Scientist: What is the target?

Colleague: A GNAT family N-acetyltransferase from Bacillota, possibly just one domain of it. The site is a stretch of strands bordered by loops and a helix.

Scientist: The target sequence is MELTLKTDRLLLHQITEEDFEFLIKLETRPENKKYEMEGIPQKDSIIKRCKGFIESTRGLPEEGAIRYIVYNEKNEMIGDVSLTCNWEKTKEWEIGYAFLSEYWGNGYATEAVRSVINFAFKELRIHKLMAFINSENTRSVALAKRIGMVQEGHMREARLIDGKWNDEFVFTLLETDLEPEA

The starting design, a 64-residue minibinder, is PPELSEYLYRRFKRMIRWYKKENDEDGEIDIEELAENNDMYSYPYRYLKRNGYDLSYEALFADD

The predicted pose of the binder on its target:
Amino acid sequence: MELTLKTDRLLLHQITEEDFEFLIKLETRPENKKYEMEGIPQKDSIIKRCKGFIESTRGLPEEGAIRYIVYNEKNEMIGDVSLTCNWEKTKEWEIGYAFLSEYWGNGYATEAVRSVINFAFKELRIHKLMAFINSENTRSVALAKRIGMVQEGHMREARLIDGKWNDEFVFTLLETDLEPEA
Amino acid sequence: PPELSEYLYRRFKRMIRWYKKENDEDGEIDIEELAENNDMYSYPYRYLKRNGYDLSYEALFADD
């Protein structure tokens, strides 16, 4: 099973400890942070989660997780995409993604996420993919819809961020929602 | 397909188990105390409690 993914323009490589500076930058950017948590993310918490992803990749394909750095055609690190197994027995997995705003508007996120979805269903043989998206994160909501995910849930007042209650959407995808190309 | 709450419960179980592993905790985690002091866990905890789930350490770490 090949873990490195390639698209027409992108290279997706699993994270290593050499990537922590970029991942801290990515997770602390206002465009990505404001929908996820109250306050400023702590660097040591970010590093702990990254190390957890690295360790968890050993559980693939049955369980565990993998987090990719996305490189564009200029070999610039532009974002990440992750897969996490939420339940091994039913093969329920979760996808997450975040991209630096400098690189928005080029179709990069859609291209990267579609590549990871294909890997998840074809190589990891998952049953169901889920995404949990703050309802105010309109760019991420639009991406989920663009790749064919279905909104199955709306959790009212699911998160308190900067003194304001935020709703959360649950998007899902089954392999049969994406017709294989011949 | 399972109800949405069941998916969220299984996800919460994964989150708690990863928390224990990430923090090298050998002993039992006080789940309620964690949720009270950490926003990442607080809202999932309350959401699931309102929906009648047993979120005790024993339930979250029980084998299937």

How do we judge swaps in the binder?

Colleague: Structures and outcomes alike are computed from predicted interfaces, not measured. Each round is compared with the best design so far.

Scientist: The first round pairs p.Tyr7Asn with p.Asp39Val. Tyr7, in binder helix 1, lies against target Glu92, Lys128 and Met130, hydrogen-bonding to Lys128. Asp39, in helix 3, sits near the target's like-charged Glu38.

Colleague: The pair is expected to reduce affinity greatly. No reliable binding arrangement emerges, so we keep the starting design. Asparagine probably cannot replace the broad ring, though valine may contribute.

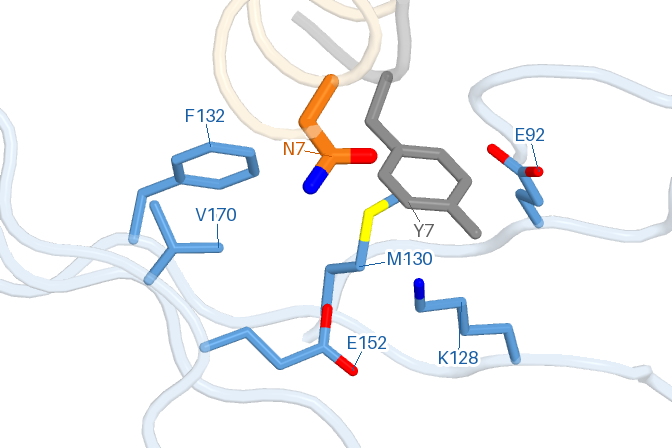
The p.Tyr7Asn swap near target Glu92, Lys128 and Met130, with the old side chain gray, the new one orange and target residues blue. Each close-up shows one of several predicted models, with close polar atoms joined by dashes; the text follows the consensus of the predictions, so the two can differ.

Scientist: What about p.Arg14Asn with p.Asp39Thr? Arg14, in helix 1, touches target Thr84, hydrogen-bonds to Asn86 and forms a salt bridge with Glu94. Asp39 neighbors Glu38.

Colleague: They are expected to reduce affinity and are dropped. Asn14 hydrogen-bonds to the target's Cys85 backbone, while Thr39 has no lasting partner. Losing the salt bridge plausibly outweighs relieving the repulsion at Glu38.

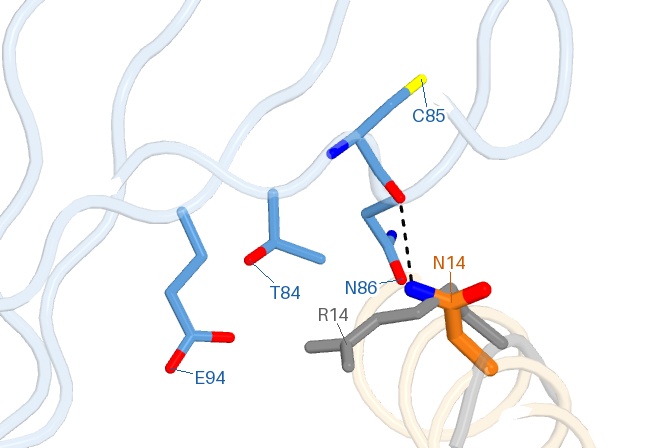
The p.Arg14Asn swap with target Thr84, Cys85, Asn86 and Glu94.

Scientist: Next come p.Tyr7Arg and p.Trp18His. Tyr7 covers target Glu92, Lys128 and Met130, and Trp18, further along helix 1, rests on Ser56, Ala65 and Thr84.

Colleague: This is expected to reduce affinity sharply, and neither stays. The complex cannot be placed with confidence. Arginine might clash in charge with Lys128, and histidine offers less surface than tryptophan.

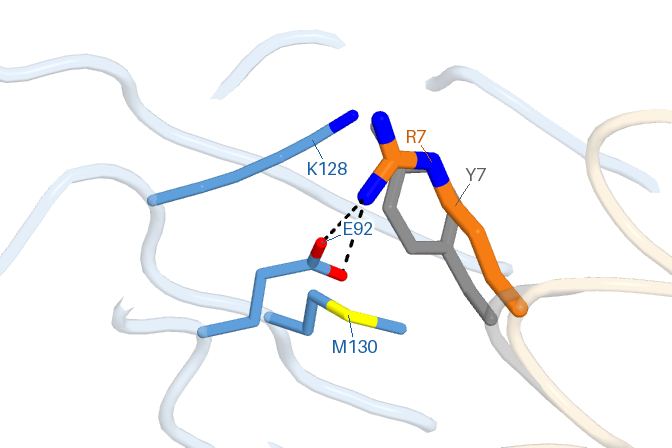
The p.Tyr7Arg swap with target Glu92, Lys128 and Met130.

Scientist: And p.Pro1Ser with p.Leu4Ile? Pro1, at the binder's tip, has no regular contact. Leu4, early in helix 1, touches target Val170.

Colleague: That combination is expected to enhance affinity, making it the best design so far. Ser1 remains free, but Ile4 meets target Glu152, Gly153 and Met155 as well as Val170. Its branching may fit this patch better, though the swaps are not separated. Binder Tyr43 also gains a hydrogen bond to target Glu168.

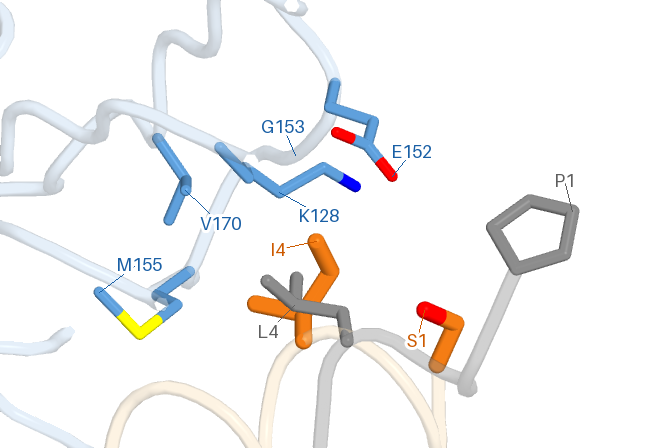
The p.Leu4Ile and p.Pro1Ser swaps with target Glu152, Gly153, Met155 and Val170.

Scientist: Now take p.Arg11Thr and p.Trp18Met. Arg11, in helix 1, touches target Asn86 and Phe132 and pairs with Glu94, though it is near positive Arg159. Trp18 lies by target Thr84.

Colleague: A large reduction in affinity is expected, so both are discarded. No dependable complex appears. Threonine lacks arginine's reach and charge, and methionine lacks the flat ring; either could matter.

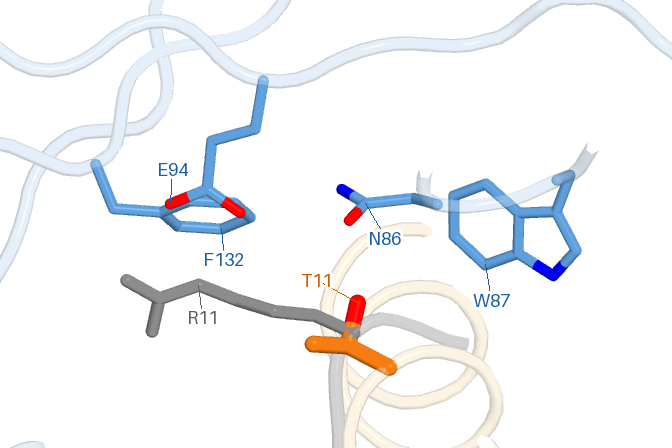
The p.Arg11Thr swap with target Asn86, Trp87, Glu94 and Phe132.

Scientist: Suppose we combine p.Tyr7Arg, p.Arg10Leu and p.Arg11Trp. Tyr7 now hydrogen-bonds to target Lys128 and Glu152. Arg10, on the same helix, leans on Trp87 and pairs with Glu92, while Arg11 pairs with Glu94.

Colleague: Together they are expected to reduce affinity greatly and are set aside. The binder's position becomes uncertain. Removing the ring and both charge pairs probably strips this helix of its grip.

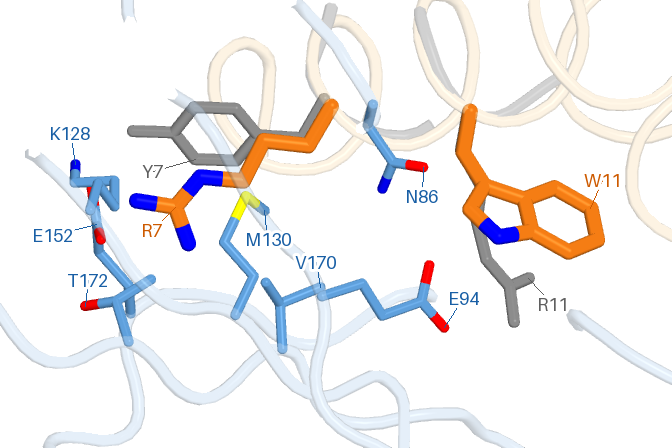
The p.Tyr7Arg and p.Arg11Trp swaps, laid onto the earlier design's pose, with target Glu94, Lys128, Met130 and Glu152.

Scientist: How do p.Arg11Tyr, p.Glu22Leu and p.Arg46Leu fare? Arg11 pairs with target Glu94. Glu22, late in helix 1, grazes Lys48, Arg49 and Gly52, and Arg46, in helix 3, brushes Trp165.

Colleague: They are expected to reduce affinity steeply; none is kept. There is no trustworthy arrangement to inspect. Tyrosine could stack with target Phe132 in principle, but cannot balance Glu94's charge, making it my main suspect.

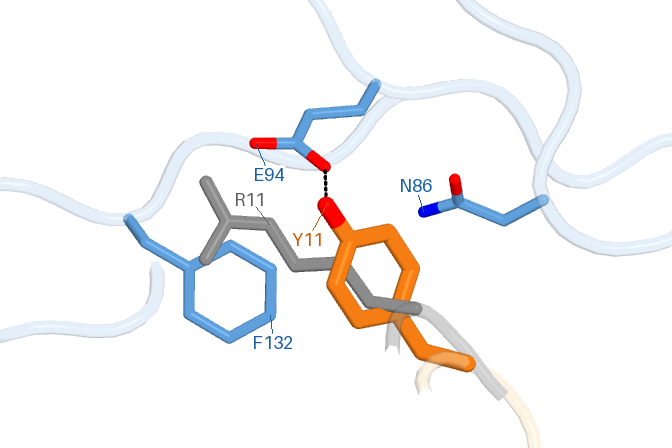
The p.Arg11Tyr swap with target Asn86, Glu94 and Phe132.

Scientist: Another round has p.Ile4Asn, p.Tyr7Ser and p.Glu22Tyr. Ile4 sits by target Met155 and Val170, Tyr7 bonds to Lys128 and Glu152, and Glu22 skims the target helix.

Colleague: These are expected to reduce affinity, so we leave them. Asn4 retains only Val170, and Ser7 only Met130. Tyr22 settles against target Gly52 and Glu55, which apparently does not repay the lost packing and hydrogen bonds.

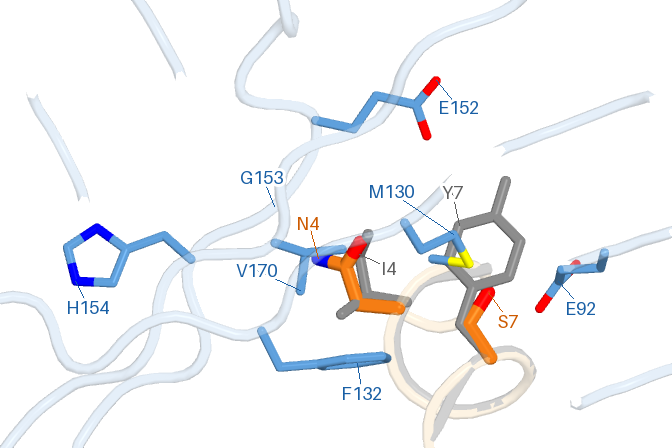
The p.Tyr7Ser and p.Ile4Asn swaps with target Glu92, Met130, Glu152 and Val170.

Scientist: What of p.Arg11Asn with p.Arg46Ile? Arg11 meets target Asn86, Glu94 and Phe132, whereas Arg46 only brushes Trp165.

Colleague: Affinity is expected to fall greatly, and both are dropped. The prediction finds no convincing placement. Asparagine is polar but short and neutral, suggesting that polarity alone is insufficient, although Ile46 may share the blame.

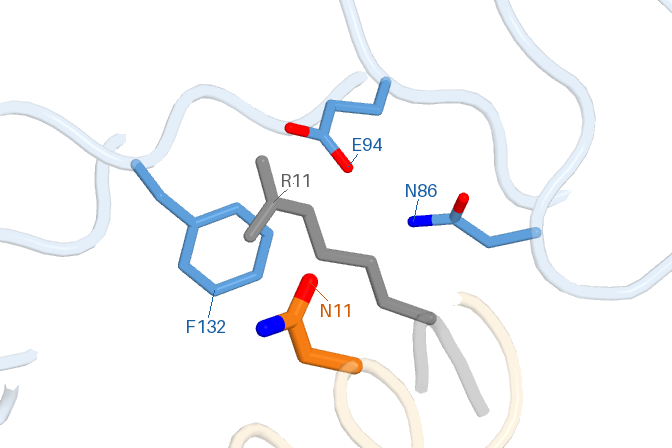
The p.Arg11Asn swap with target Asn86, Glu94 and Phe132.

Scientist: Consider p.Glu3Asp and p.Asp39Tyr. Glu3, in helix 1, is near the target's like-charged Glu152. Asp39 is near Glu38 and now hydrogen-bonds to its backbone.

Colleague: The pair is expected to reduce affinity and is not retained. Asp3 has no stable contact, and Tyr39 lies against target Glu36 and Met37 without that bond. Binder Arg50 also loses its bond to the target's Glu157 backbone. Perhaps the bulky ring displaces helix 3.

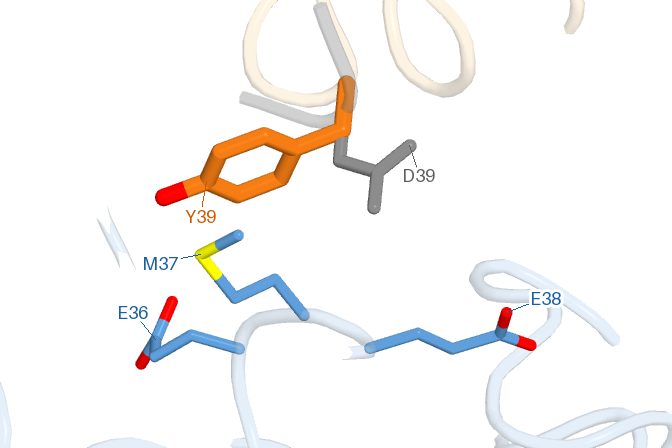
The p.Asp39Tyr swap with target Glu36, Met37 and Glu38.

Scientist: Then there are p.Tyr7Leu, p.Glu22Lys and p.Arg46Met. Tyr7 covers target Met130 and bonds to Lys128 and Glu152. Glu22 grazes Lys48 and Arg49, and Arg46 grazes Trp165.

Colleague: This set is expected to reduce affinity severely, so it goes no further. Its docking is unresolved. Leucine cannot make tyrosine's hydrogen bonds, and Lys22 would face positive neighbors; both are plausible costs.

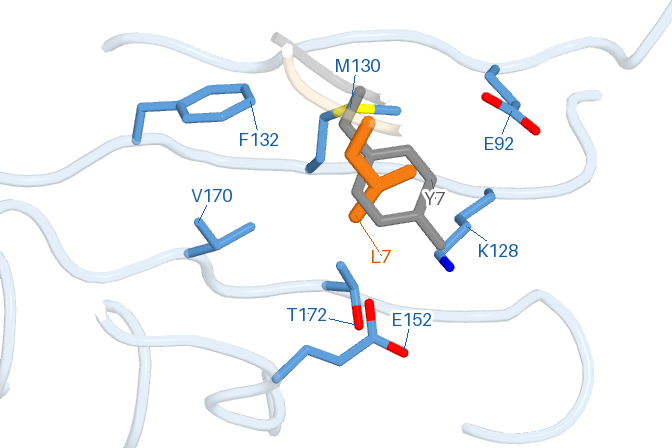
The p.Tyr7Leu swap with target Glu92, Lys128, Met130 and Glu152.

Scientist: In helix 3, what about p.Tyr43Arg and p.Arg50Met? Tyr43 rests against target Ala158, Arg159 and Glu168, hydrogen-bonding to the last. Arg50 bonds to the Glu157 backbone.

Colleague: They are expected to reduce affinity greatly, and we keep neither. No credible complex results. Arg43 might be repelled by target Arg159, and methionine's side chain cannot donate a hydrogen bond.

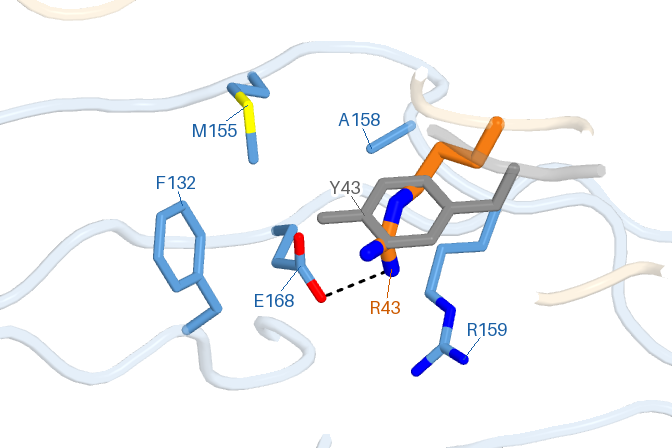
The p.Tyr43Arg swap with target Ala158, Arg159 and Glu168.

Scientist: Next are p.Lys21Ile and p.Met40Lys. Lys21, in helix 1, has no persistent partner, and Met40, in helix 3, touches target Arg49.

Colleague: These are expected to enhance affinity and join the best design so far. Ile21 lightly touches target Lys48 and Gly52, and Lys40 just reaches Glu38. Binder Trp18 and Glu22 now lie against Arg49. Moving positive charge from near Lys48 toward acidic Glu38 may help, but neither swap is isolated.

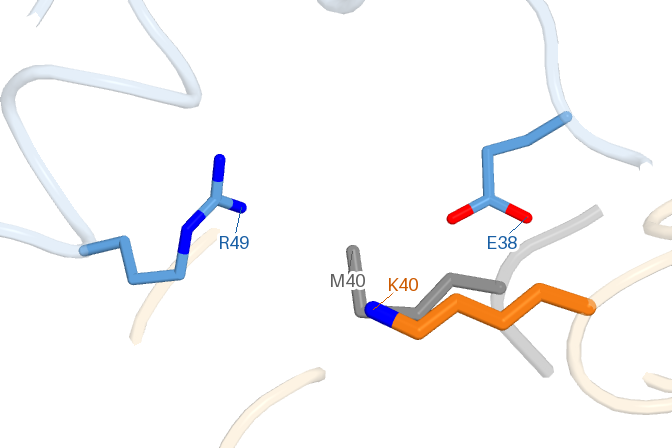
The p.Met40Lys swap with target Glu38 and Arg49.

Scientist: And p.Arg11Leu with p.Arg17Lys? Both are in helix 1, where Arg11 forms a salt bridge with target Glu94 and Arg17 with target Glu63.

Colleague: Here affinity is expected to drop sharply, so both are rejected. The binder has no well-defined placement. Lysine preserves a positive charge, whereas leucine cannot pair with Glu94, so I suspect Leu11 more.

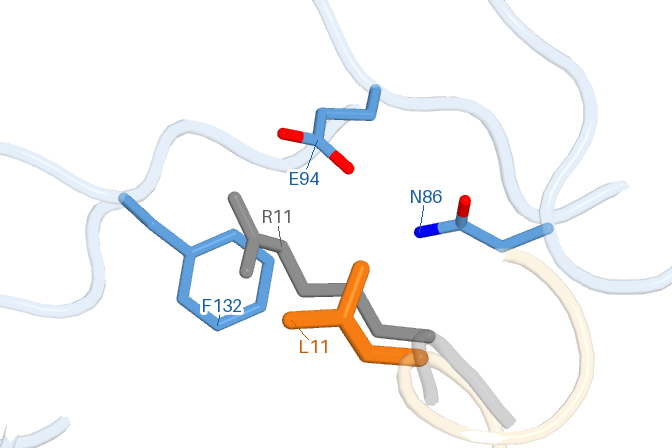
The p.Arg11Leu swap with target Asn86, Glu94 and Phe132.

Scientist: How about p.Glu3Gln with p.Arg11Met? Glu3 faces the negative charge of target Glu152, and Arg11 touches Asn86, Glu94 and Phe132.

Colleague: This is expected to reduce affinity greatly and is not carried forward. Gln3 hydrogen-bonds to Glu152, but Met11 keeps only Phe132, and binder Tyr7 loses target Glu92. Methionine seems to mimic arginine's greasy stem without supplying its charged tip.

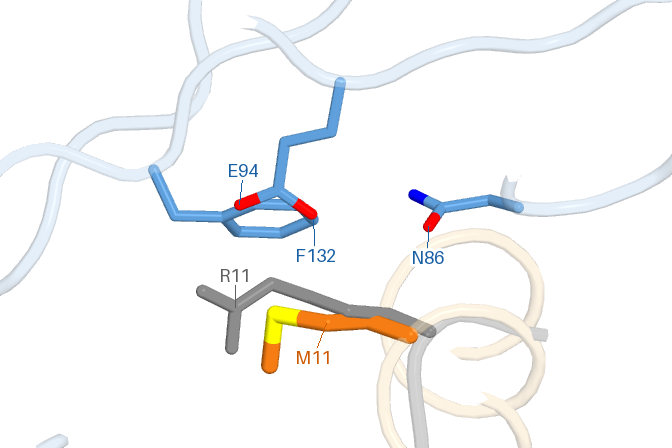
The p.Arg11Met swap with target Asn86, Glu94 and Phe132.

Scientist: Take p.Glu3Gln, p.Lys13Arg and p.Arg17Lys together. Glu3 is near target Glu152, Lys13 in helix 1 currently has no firm contact, and Arg17 pairs with Glu63.

Colleague: They are expected to enhance affinity, and all are kept. Arg13 lies against target Trp87, Gln3 grazes Lys128 and Glu152, and Lys17 lets go of Glu63. Binder Ile4 regains target Glu152, and Tyr7 adds packing with Lys128 and Thr172. Less repulsion and arginine's affinity for aromatic rings may both contribute to the predicted gain. Since Gln3 and Lys17 are tolerated here, the previous two losses point toward position 11.

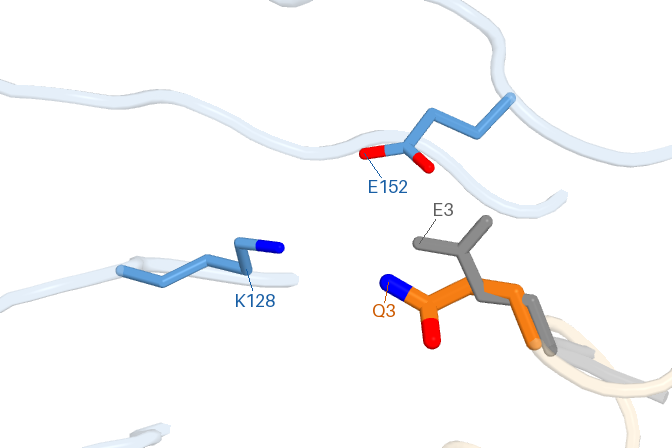
The p.Glu3Gln swap with target Lys128 and Glu152.

Scientist: Which design is best overall?

Colleague: That last one, whose sequence is SPQISEYLYRRFRRMIKWYKIENDEDGEIDIEELAENNDKYSYPYRYLKRNGYDLSYEALFADD

It carries p.Pro1Ser, p.Glu3Gln, p.Leu4Ile, p.Lys13Arg, p.Arg17Lys, p.Lys21Ile and p.Met40Lys. Its interface is confidently predicted, and together the swaps are expected to enhance affinity greatly over the start.

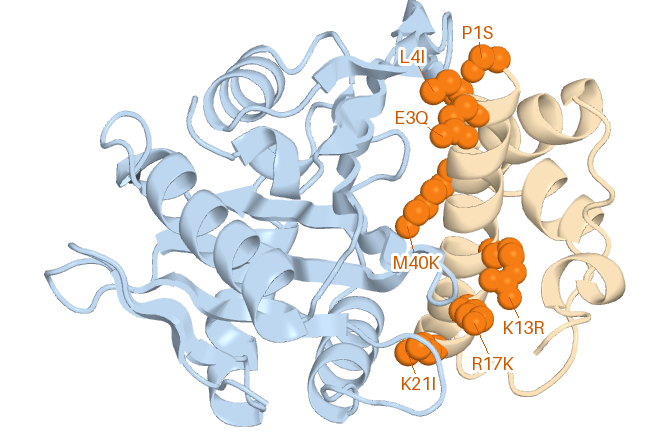
The final complex, with the target pale blue, the binder pale orange and side chains that differ from the start as orange spheres.

Scientist: So what does this target want from a binder?

Colleague: The predictions favor a first helix laid across the strands. They favor branched, hydrophobic Ile4 by target Met155 and Val170, and Tyr7 with its ring on Met130 and hydrogen bonds to Lys128 and Glu152. Long positive side chains suit the acidic middle: binder Arg10 pairs with target Glu92, and Arg11 and Arg14 with Glu94, while Arg13 meets Trp87.

Toward the edges, they favor aromatic binder residues, Trp18 by target Arg49 and Phe53 and Tyr43 by Ala158. They also favor opposite charges, with binder Glu22, Asp24, Lys40 and Asp63 meeting target Arg49, Lys48, Glu38 and Lys89, respectively.

Avoid neutralizing Arg11 or replacing Tyr7, since every variant doing so is expected to reduce affinity, and be wary of shortening Arg14 or losing the rings at 18 and 43. Because the swaps always come in groups, each individual preference remains an inference.